# Redesigning a nanobody against a PIN domain-containing protein

The surface this nanobody covers on its target, a PIN domain-containing protein, takes in the N-terminus, exposed strands, nearby loops and parts of the flanking helices. Every complex described here is a computer model, and every outcome is a prediction drawn from such models, not a measurement.

Target sequence: MRTIFIDTWGWINLFNRQECHHQQVSQIYQDIRNTHGTIITTDYVLDEVYTLLFKRVPFETAQKALEAISEAIERGYVSVIWMTPERFEATQELRRKFHDKPNISFTDLSSMVVMRELGISEILTGDAHFTHVGMGFVLLP

Starting nanobody: QVQLVESGGGLVQAGGSLRLSCAASGFTLSKANNYWYRQAPGKEREWVAAIAVVDGRIEYADSVKGRFTISRDNAKNTVYLQMNSLKPEDTAVYYCYVNGWYDYWGQGTQVTVSA

In silico complex, binder last:
């Protein structure tokens, strides 16, 4: 079953048509949806997405994006992975492991924890940090 | 309260069979992706089988394909893993997992396959 992770960058490029990668990201998203693949994200990622959308696009556009995410979850195309104390502790451990890479955000580290837990290698992101950690992640596009 | 309760694990000789059950309460299994994962001692947890919520598509890890069968009884809100032709390398704790809006792990059931 094809499963991909979508981070903040991926969601923003999907919902804001003014982003330079919008077309590329939209095609990847449509391909996953058309082949009935599974999309994984986290509450930490959605926190960032919802914050940024309301800053960058008109209210009505941002509201439609929230509704689209909610509908995708209800239909089963998108799954939200919630940061539990256990996942939070694993994220702290990963922070210590990569103490030499302080520019990797805690949210990115939490995404790496979830991807490892679920065995997901593909991520829709523009952030090369995911390739710098030696955990077998593959960037899309 | 959401709960996933696995059962049916145990000790079996190589070549034998076991059927694992995962009974869900507090939500409807058919509205989530249903998975079996396993974790052998000293190894990372690995995916074994899934039923996708979108189209009910069933998929297996290559290591179990042809030997294991995942199924779901919606009336009992229970997902099963039928494991045939068991090998010592199938020895692991087997976990039921669901995701969608909820994401929950069961507590696991031990399967031990003796030579």
């Amino acid at each position: 079953m094809r499963t991909i992770f979508i981070d903040t960058w991926g969601w923003i490029n999907l919902f804001n048509r003014q982003e330079c990668h919008h077309q590329q990201v939209s095609q990847i998203y449509q391909d996953i949806r058309n082949t009935h693949g599974t999309i994984i994200t986290t509450d930490y990622v959605l926190d960032e997405v919802y914050t940024l959308l309301f800053k960058r696009v008109p209210f009505e556009t941002a509201q439609k994006a929230l509704e689209a995410i909610s509908e995708a979850i209800e239909r089963g195309y998108v799954s939200v992975i919630w940061m539990t104390p256990e996942r939070f502790e694993a994220t702290q451990e990963l922070r210590r492991k990569f103490h030499d890479k302080p520019n990797i955000s805690f949210t990115d580290l939490s995404s790496m924890v979830v991807m490892r837990e679920l065995g997901i290698s593909e991520i829709l992101t523009g952030d090369a940090h995911f390739t710098h950690v030696g955990m077998g992640f593959v960037l899309l596009p | 309260q959401v709960q996933l309760v696995e059962s049916g694990g145990g000790l079996v000789q190589a070549g034998g069979s076991l059927r694992l059950s995962c009974a869900a309460s507090g939500f409807t299994l058919s509205k989530a992706n249903n998975y079996w994962y396993r974790q052998a001692p000293g190894k990372e947890r690995e995916w074994v089988a899934a039923i996708a919520v979108v189209d009910g598509r069933i998929e297996y890890a290559d290591s179990v394909k042809g030997r294991f069968t995942i199924s779901r009884d919606n009336a009992k809100n229970t997902v099963y893993l039928q494991m045939n032709s068991l090998k010592p390398e199938d020895t692991a704790v087997y976990y039921c997992y669901v995701n969608g809006w909820y994401d929950y792990w069961g507590q696991g059931t031990q399967v031990t396959v003796s030579a």

Residues are numbered sequentially along each chain, without an antibody numbering scheme. Each step makes one or two substitutions in the parent sequence, meaning the best nanobody so far.

## Step 1: N to S at position 99

Changing N to S at position 99, in CDR3, gives a nanobody predicted to bind more weakly. N99 both hydrogen bonds to and rests against S79, on a target strand. Serine keeps the hydrogen bond but loses the packing, which suggests that a polar link alone is not enough here. The parent sequence stays.

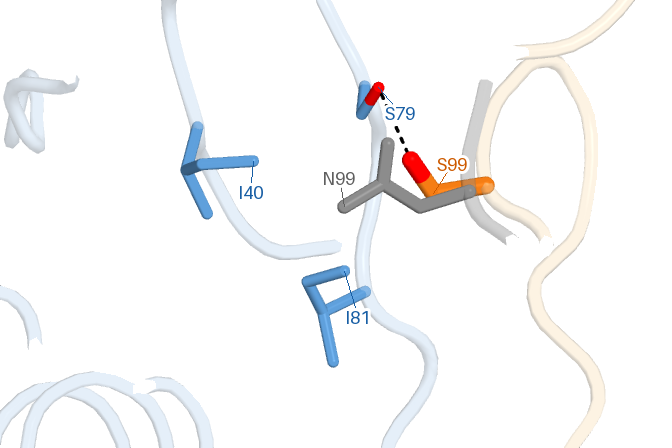
N to S at position 99 near target I40, S79 and I81, with the old side chain in gray, the new one in orange and target residues in blue. Throughout, dashed lines are the polar contacts of just the one model drawn; some don't hold up in repeat predictions, and the text doesn't count them.

## Step 2: Y to K at position 35

With Y to K at position 35, in CDR1, predicted binding is weaker. The tyrosine ring lies against target M1, whereas lysine only grazes target T3. Binder D55 gains a hydrogen bond to target H36, but that apparently cannot repay the loss of a nonpolar partner for the methionine. Y35 is retained.

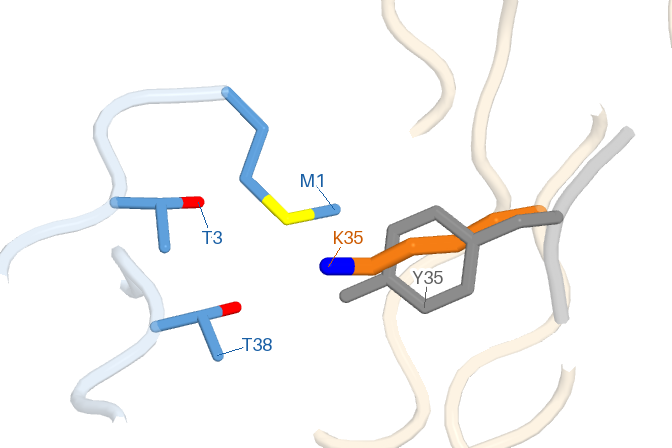
Y to K at position 35, shown with target M1, T3 and T38.

## Step 3: N to S at position 33, V to L at position 54

This step pairs N to S at position 33 (CDR1) with V to L at position 54 (CDR2), and the variant is predicted to bind much more weakly. In the parent, N33 brushes target T38, G76 and S79, while V54 nestles against target H36, G76 and Y77. The variant has no reliable modeled placement. Leucine may crowd those loops, but either substitution could be responsible, and both are dropped.

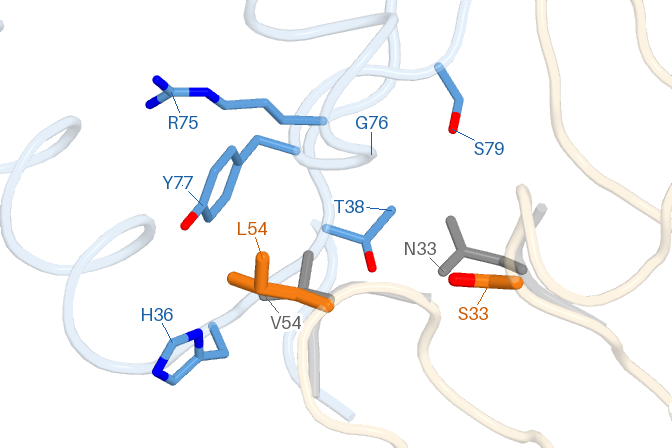
N to S at position 33 and V to L at position 54, overlaid on the parent's pose near target H36, G76 and Y77.

## Step 4: G to L at position 100

After G to L at position 100, in CDR3, the nanobody is expected to bind far more weakly. The G100 backbone hydrogen bonds to target S79 and to the backbone of target V80. With leucine, the complex becomes uncertain. Such a close backbone approach probably leaves little room for a bulky side chain, so glycine stays.

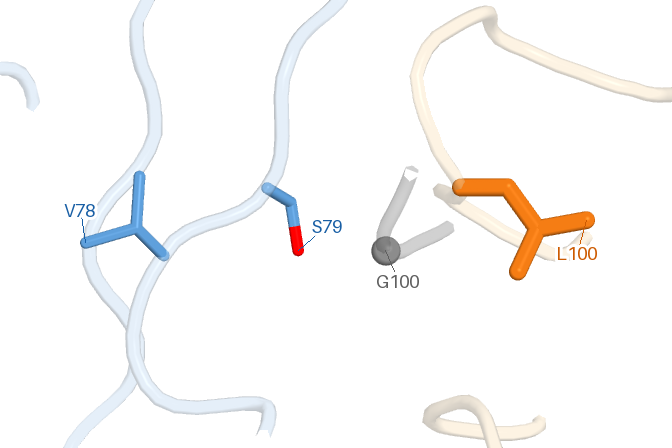
G to L at position 100, overlaid on the parent's pose beside target V78 and S79.

## Step 5: D to Y at position 103

Substituting D to Y at position 103, in CDR3, sharply weakens predicted binding. D103 sits against target I81, hydrogen bonds to the backbone of target W82 and forms a salt bridge with target R87. Tyrosine removes the charge and adds bulk, and either could explain why no dependable binding mode emerges. The parent is unchanged.

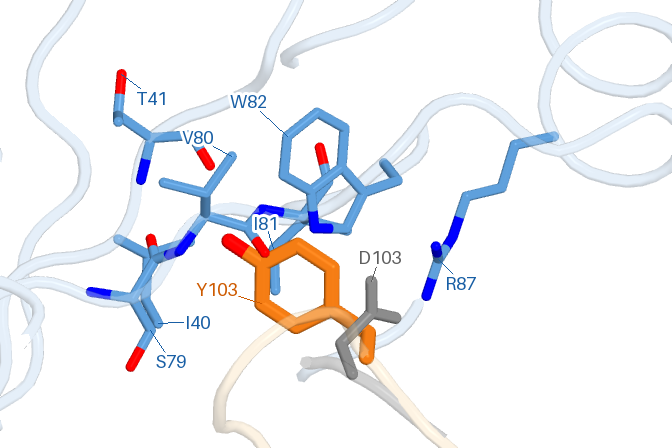
D to Y at position 103, overlaid on the parent's pose near target I81, W82 and R87.

## Step 6: N to S at position 33, V to F at position 54

Combining N to S at position 33 with V to F at position 54 yields a variant predicted to bind much more weakly. Its placement is too uncertain to show what replaces valine's fit against target H36, G76 and Y77. The ring may be too large, but this variant shares S33 with step 3, so the serine could account for both results. Neither substitution is kept.

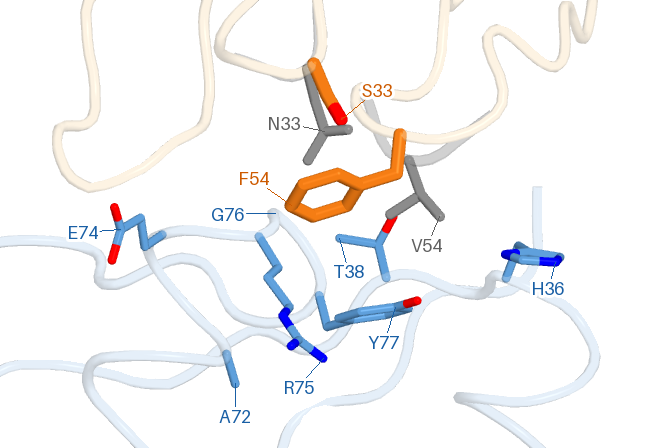
N to S at position 33 and V to F at position 54, overlaid on the parent's pose near target H36, G76 and Y77.

## Step 7: N to L at position 99

Changing N to L at position 99 gives a nanobody predicted to bind more tightly. Leucine gives up the hydrogen bond to target S79 but still leans on that residue, and now reaches target I81 too. Together with step 1, this suggests that covering the strand with a nonpolar side chain is worth more than the hydrogen bond. L99 enters the parent sequence.

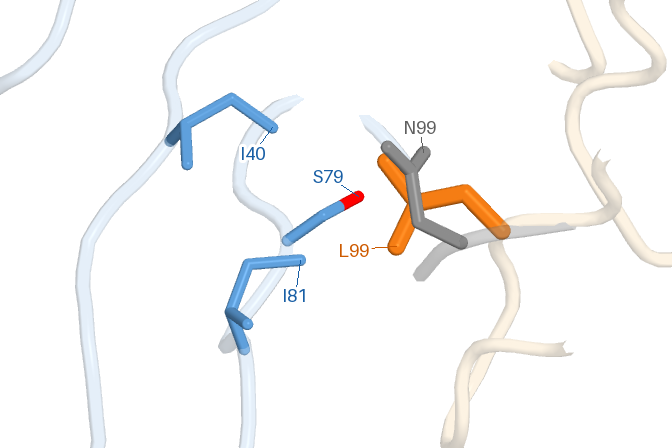
N to L at position 99, shown with target I40, S79 and I81.

## Step 8: L to P at position 99, D to S at position 103

With L to P at position 99 and D to S at position 103, predicted binding is far weaker. In the parent, both residues touch target I81, and D103 pairs with target R87 despite lying near the like-charged target E117. The variant cannot be placed with confidence. Proline may distort CDR3 and serine cannot form a salt bridge, but their effects cannot be separated. Both are discarded.

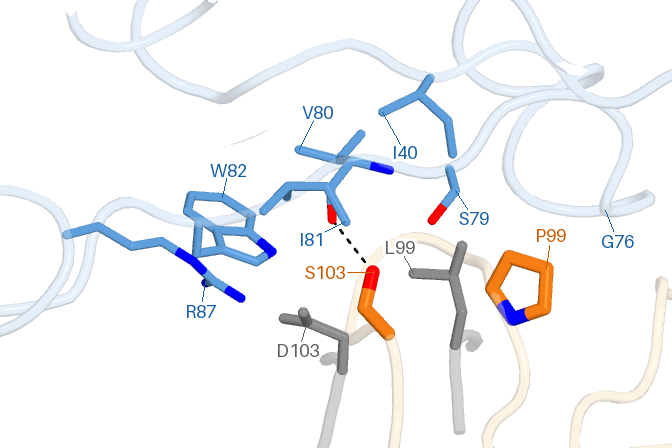
L to P at position 99 and D to S at position 103, shown with target S79, I81 and R87.

## Step 9: L to K at position 99

The substitution L to K at position 99 leaves the nanobody expected to bind much more weakly. Leucine's fit over target S79 and I81 gives way to an unresolved binding mode. Burying a charge against this largely nonpolar patch is likely to be costly. L99 remains.

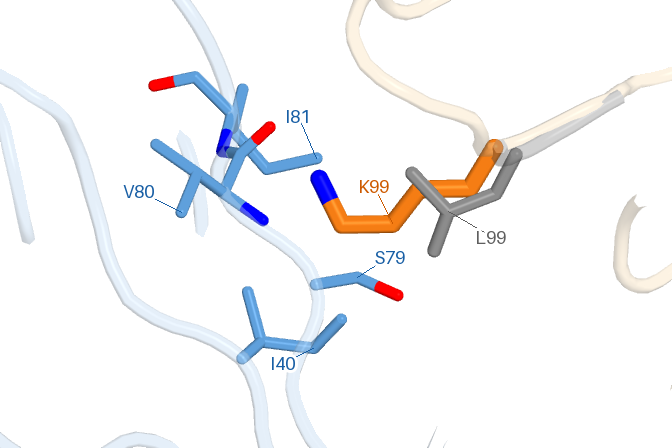
L to K at position 99, overlaid on the parent's pose near target I40, S79 and I81.

## Step 10: L to I at position 99

For L to I at position 99, the prediction is much weaker binding. Isoleucine touches target S79 but misses I81. Elsewhere, binder W47 and V54 pick up target M1 and R75, respectively, while binder Y37 and E59 lose hydrogen bonds to the backbones of target L118 and M1. Branching closer to the backbone may shift how the whole nanobody sits. Leucine is kept.

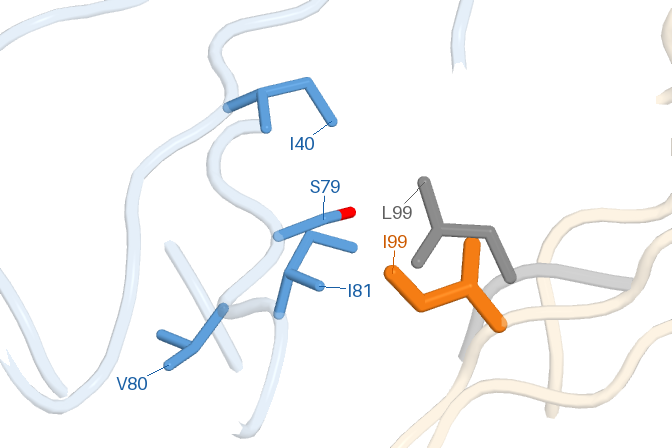
L to I at position 99, shown with target I40, S79, V80 and I81.

## Step 11: A to L at position 52

With A to L at position 52, in CDR2, the nanobody is predicted to bind more tightly. Both side chains touch target M1, but binder W47 and A50 now close around it as well. Binder V54 loses contact with target G76, and binder R57 and E59 lose hydrogen bonds to the backbones of target T35 and M1. A fuller hydrophobic enclosure of the methionine seems to outweigh those losses. L52 is carried forward.

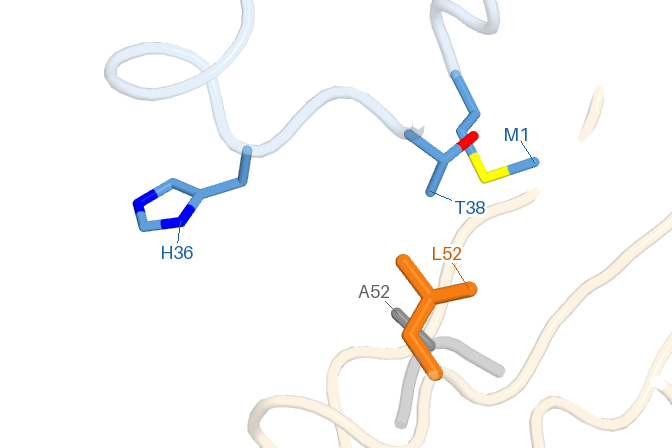
A to L at position 52, shown with target M1, H36 and T38.

## Step 12: Y to F at position 35, R to K at position 57

Making Y to F at position 35 together with R to K at position 57 (CDR2) weakens predicted binding. F35 meets target M1, which Y35 now only skims, and binder V54 regains target G76. However, R57 lies along target H36 and hydrogen bonds to its backbone, while lysine bonds to the target T35 backbone instead. Losing H36 is a plausible cost, though neither substitution is tested alone. The parent stands.

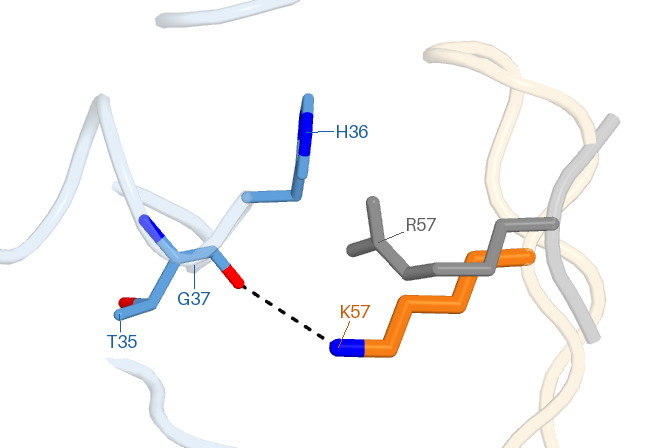
R to K at position 57, shown with target T35, H36 and G37.

## Step 13: V to K at position 53, W to M at position 101

The pair V to K at position 53 (CDR2) and W to M at position 101 (CDR3) is predicted to bind more tightly. V53 hardly reaches target G76, whereas the longer lysine hydrogen bonds to the backbone of E74, in a target helix. M101 preserves the backbone hydrogen bond to target W82 but loses tryptophan's packing against it. The new lysine bond may help, but the gain belongs to the pair. Both join the parent sequence.

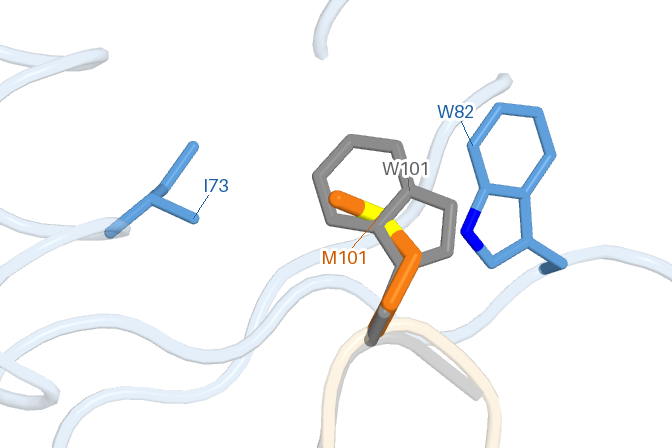
W to M at position 101, shown with target I73 and W82.

## Step 14: L to F at position 99

Changing L to F at position 99 gives a variant predicted to bind far more weakly. Phenylalanine keeps the contacts with target S79 and I81 and adds V80, so the contacts alone do not explain the drop. The rigid ring may be too big to sit comfortably. L99 stays.

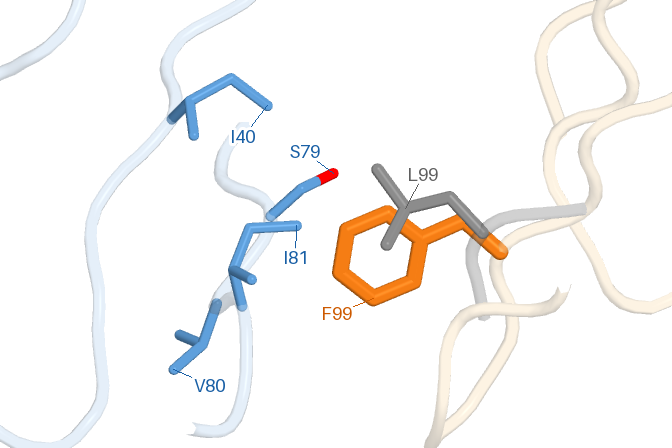
L to F at position 99, shown with target I40, S79, V80 and I81.

## Step 15: G to D at position 56

With G to D at position 56, in CDR2, the nanobody is predicted to bind about as tightly as before. Neither residue makes lasting contact with the target, so the added charge probably faces solvent. The parent keeps G56.

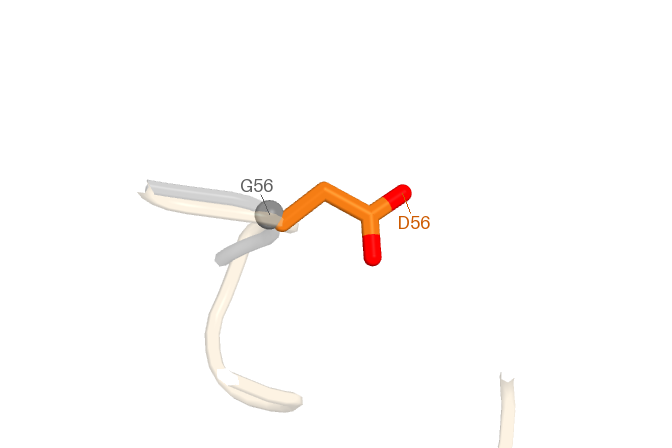
G to D at position 56, with no target residue close enough to be drawn.

## Step 16: D to E at position 55

The substitution D to E at position 55, in CDR2, leaves predicted binding essentially unchanged. Both acids only graze target H36. Binder R57 loses its hydrogen bond to the H36 backbone at no evident cost, suggesting that this bond alone matters little. D55 is retained.

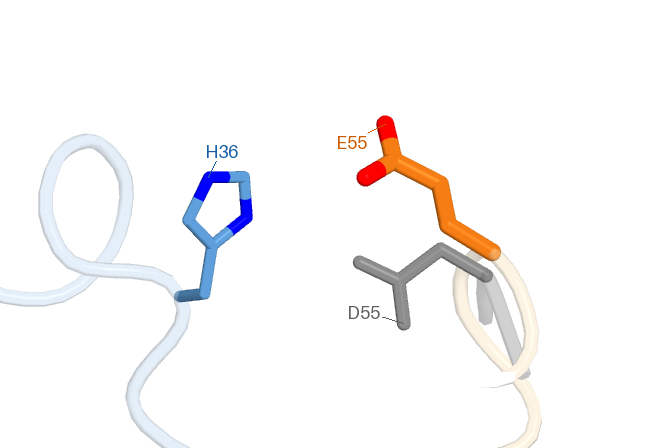
D to E at position 55, shown with target H36.

## Step 17: N to Y at position 33, V to D at position 54

With N to Y at position 33 and V to D at position 54, the nanobody is expected to bind much more weakly. N33 only skims target S79, while tyrosine hydrogen bonds to the target G76 backbone. Aspartate trades valine's packing against target Y77 for glancing contacts with R75, G76 and Y77. Binder D103 picks up target I81, but binder K53 loses its bond to target E74. Disruption of the CDR2 fit is a likely cause, though the blame cannot be divided. Neither substitution is kept.

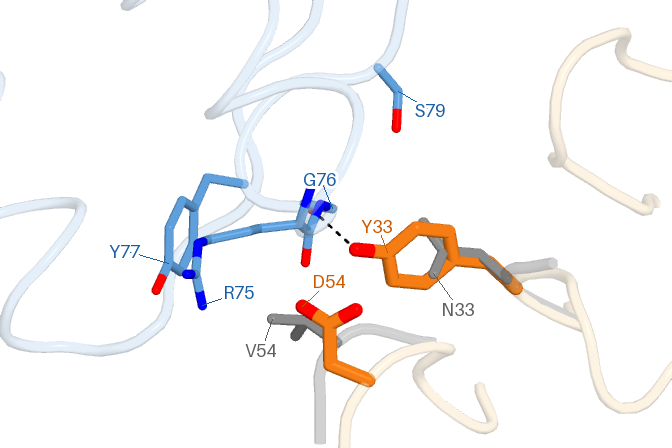
N to Y at position 33 and V to D at position 54, shown with target R75, G76, Y77 and S79.

## The resulting design

The best design is the parent sequence from step 13, carrying L52, K53, L99 and M101. It is predicted to bind far more tightly than the starting nanobody, with a confidently modeled interface.

Final sequence: QVQLVESGGGLVQAGGSLRLSCAASGFTLSKANNYWYRQAPGKEREWVAAILKVDGRIEYADSVKGRFTISRDNAKNTVYLQMNSLKPEDTAVYYCYVLGMYDYWGQGTQVTVSA

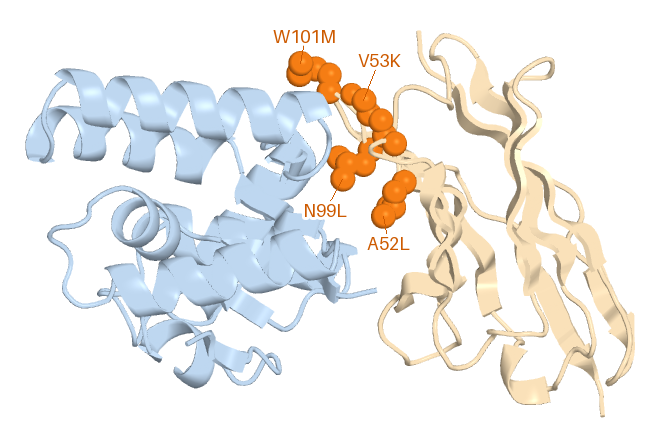
The whole final complex, with the target in pale blue, the binder in pale orange and side chains that differ from the start as orange spheres.

## What this target wants from a binder

Along the target's S79 to W82 strand, the predictions favor a precise CDR3 fit. Binder position 99 does best with leucine, a medium-sized nonpolar residue covering target S79 and I81. Glycine is favored over leucine at 100, and aspartate at 103 supplies a charge partner for target R87.

Around target M1, the models favor a hydrophobic enclosure of binder W47, A50 and L52, with tyrosine preferred to lysine at 35. Binder V54 and R57 cover target Y77 and H36, and K53, reaching the target E74 backbone, is supported only together with M101. Binder Y37, Y97 and W105 cover target L118, though none is varied here.

The predictions argue against small, charged, beta-branched or aromatic replacements for L99, bulk at 100, losing the acid at 103, and changing 33 and 54 together in the ways tried. The conservative change at 55 and the added charge at 56 make little predicted difference.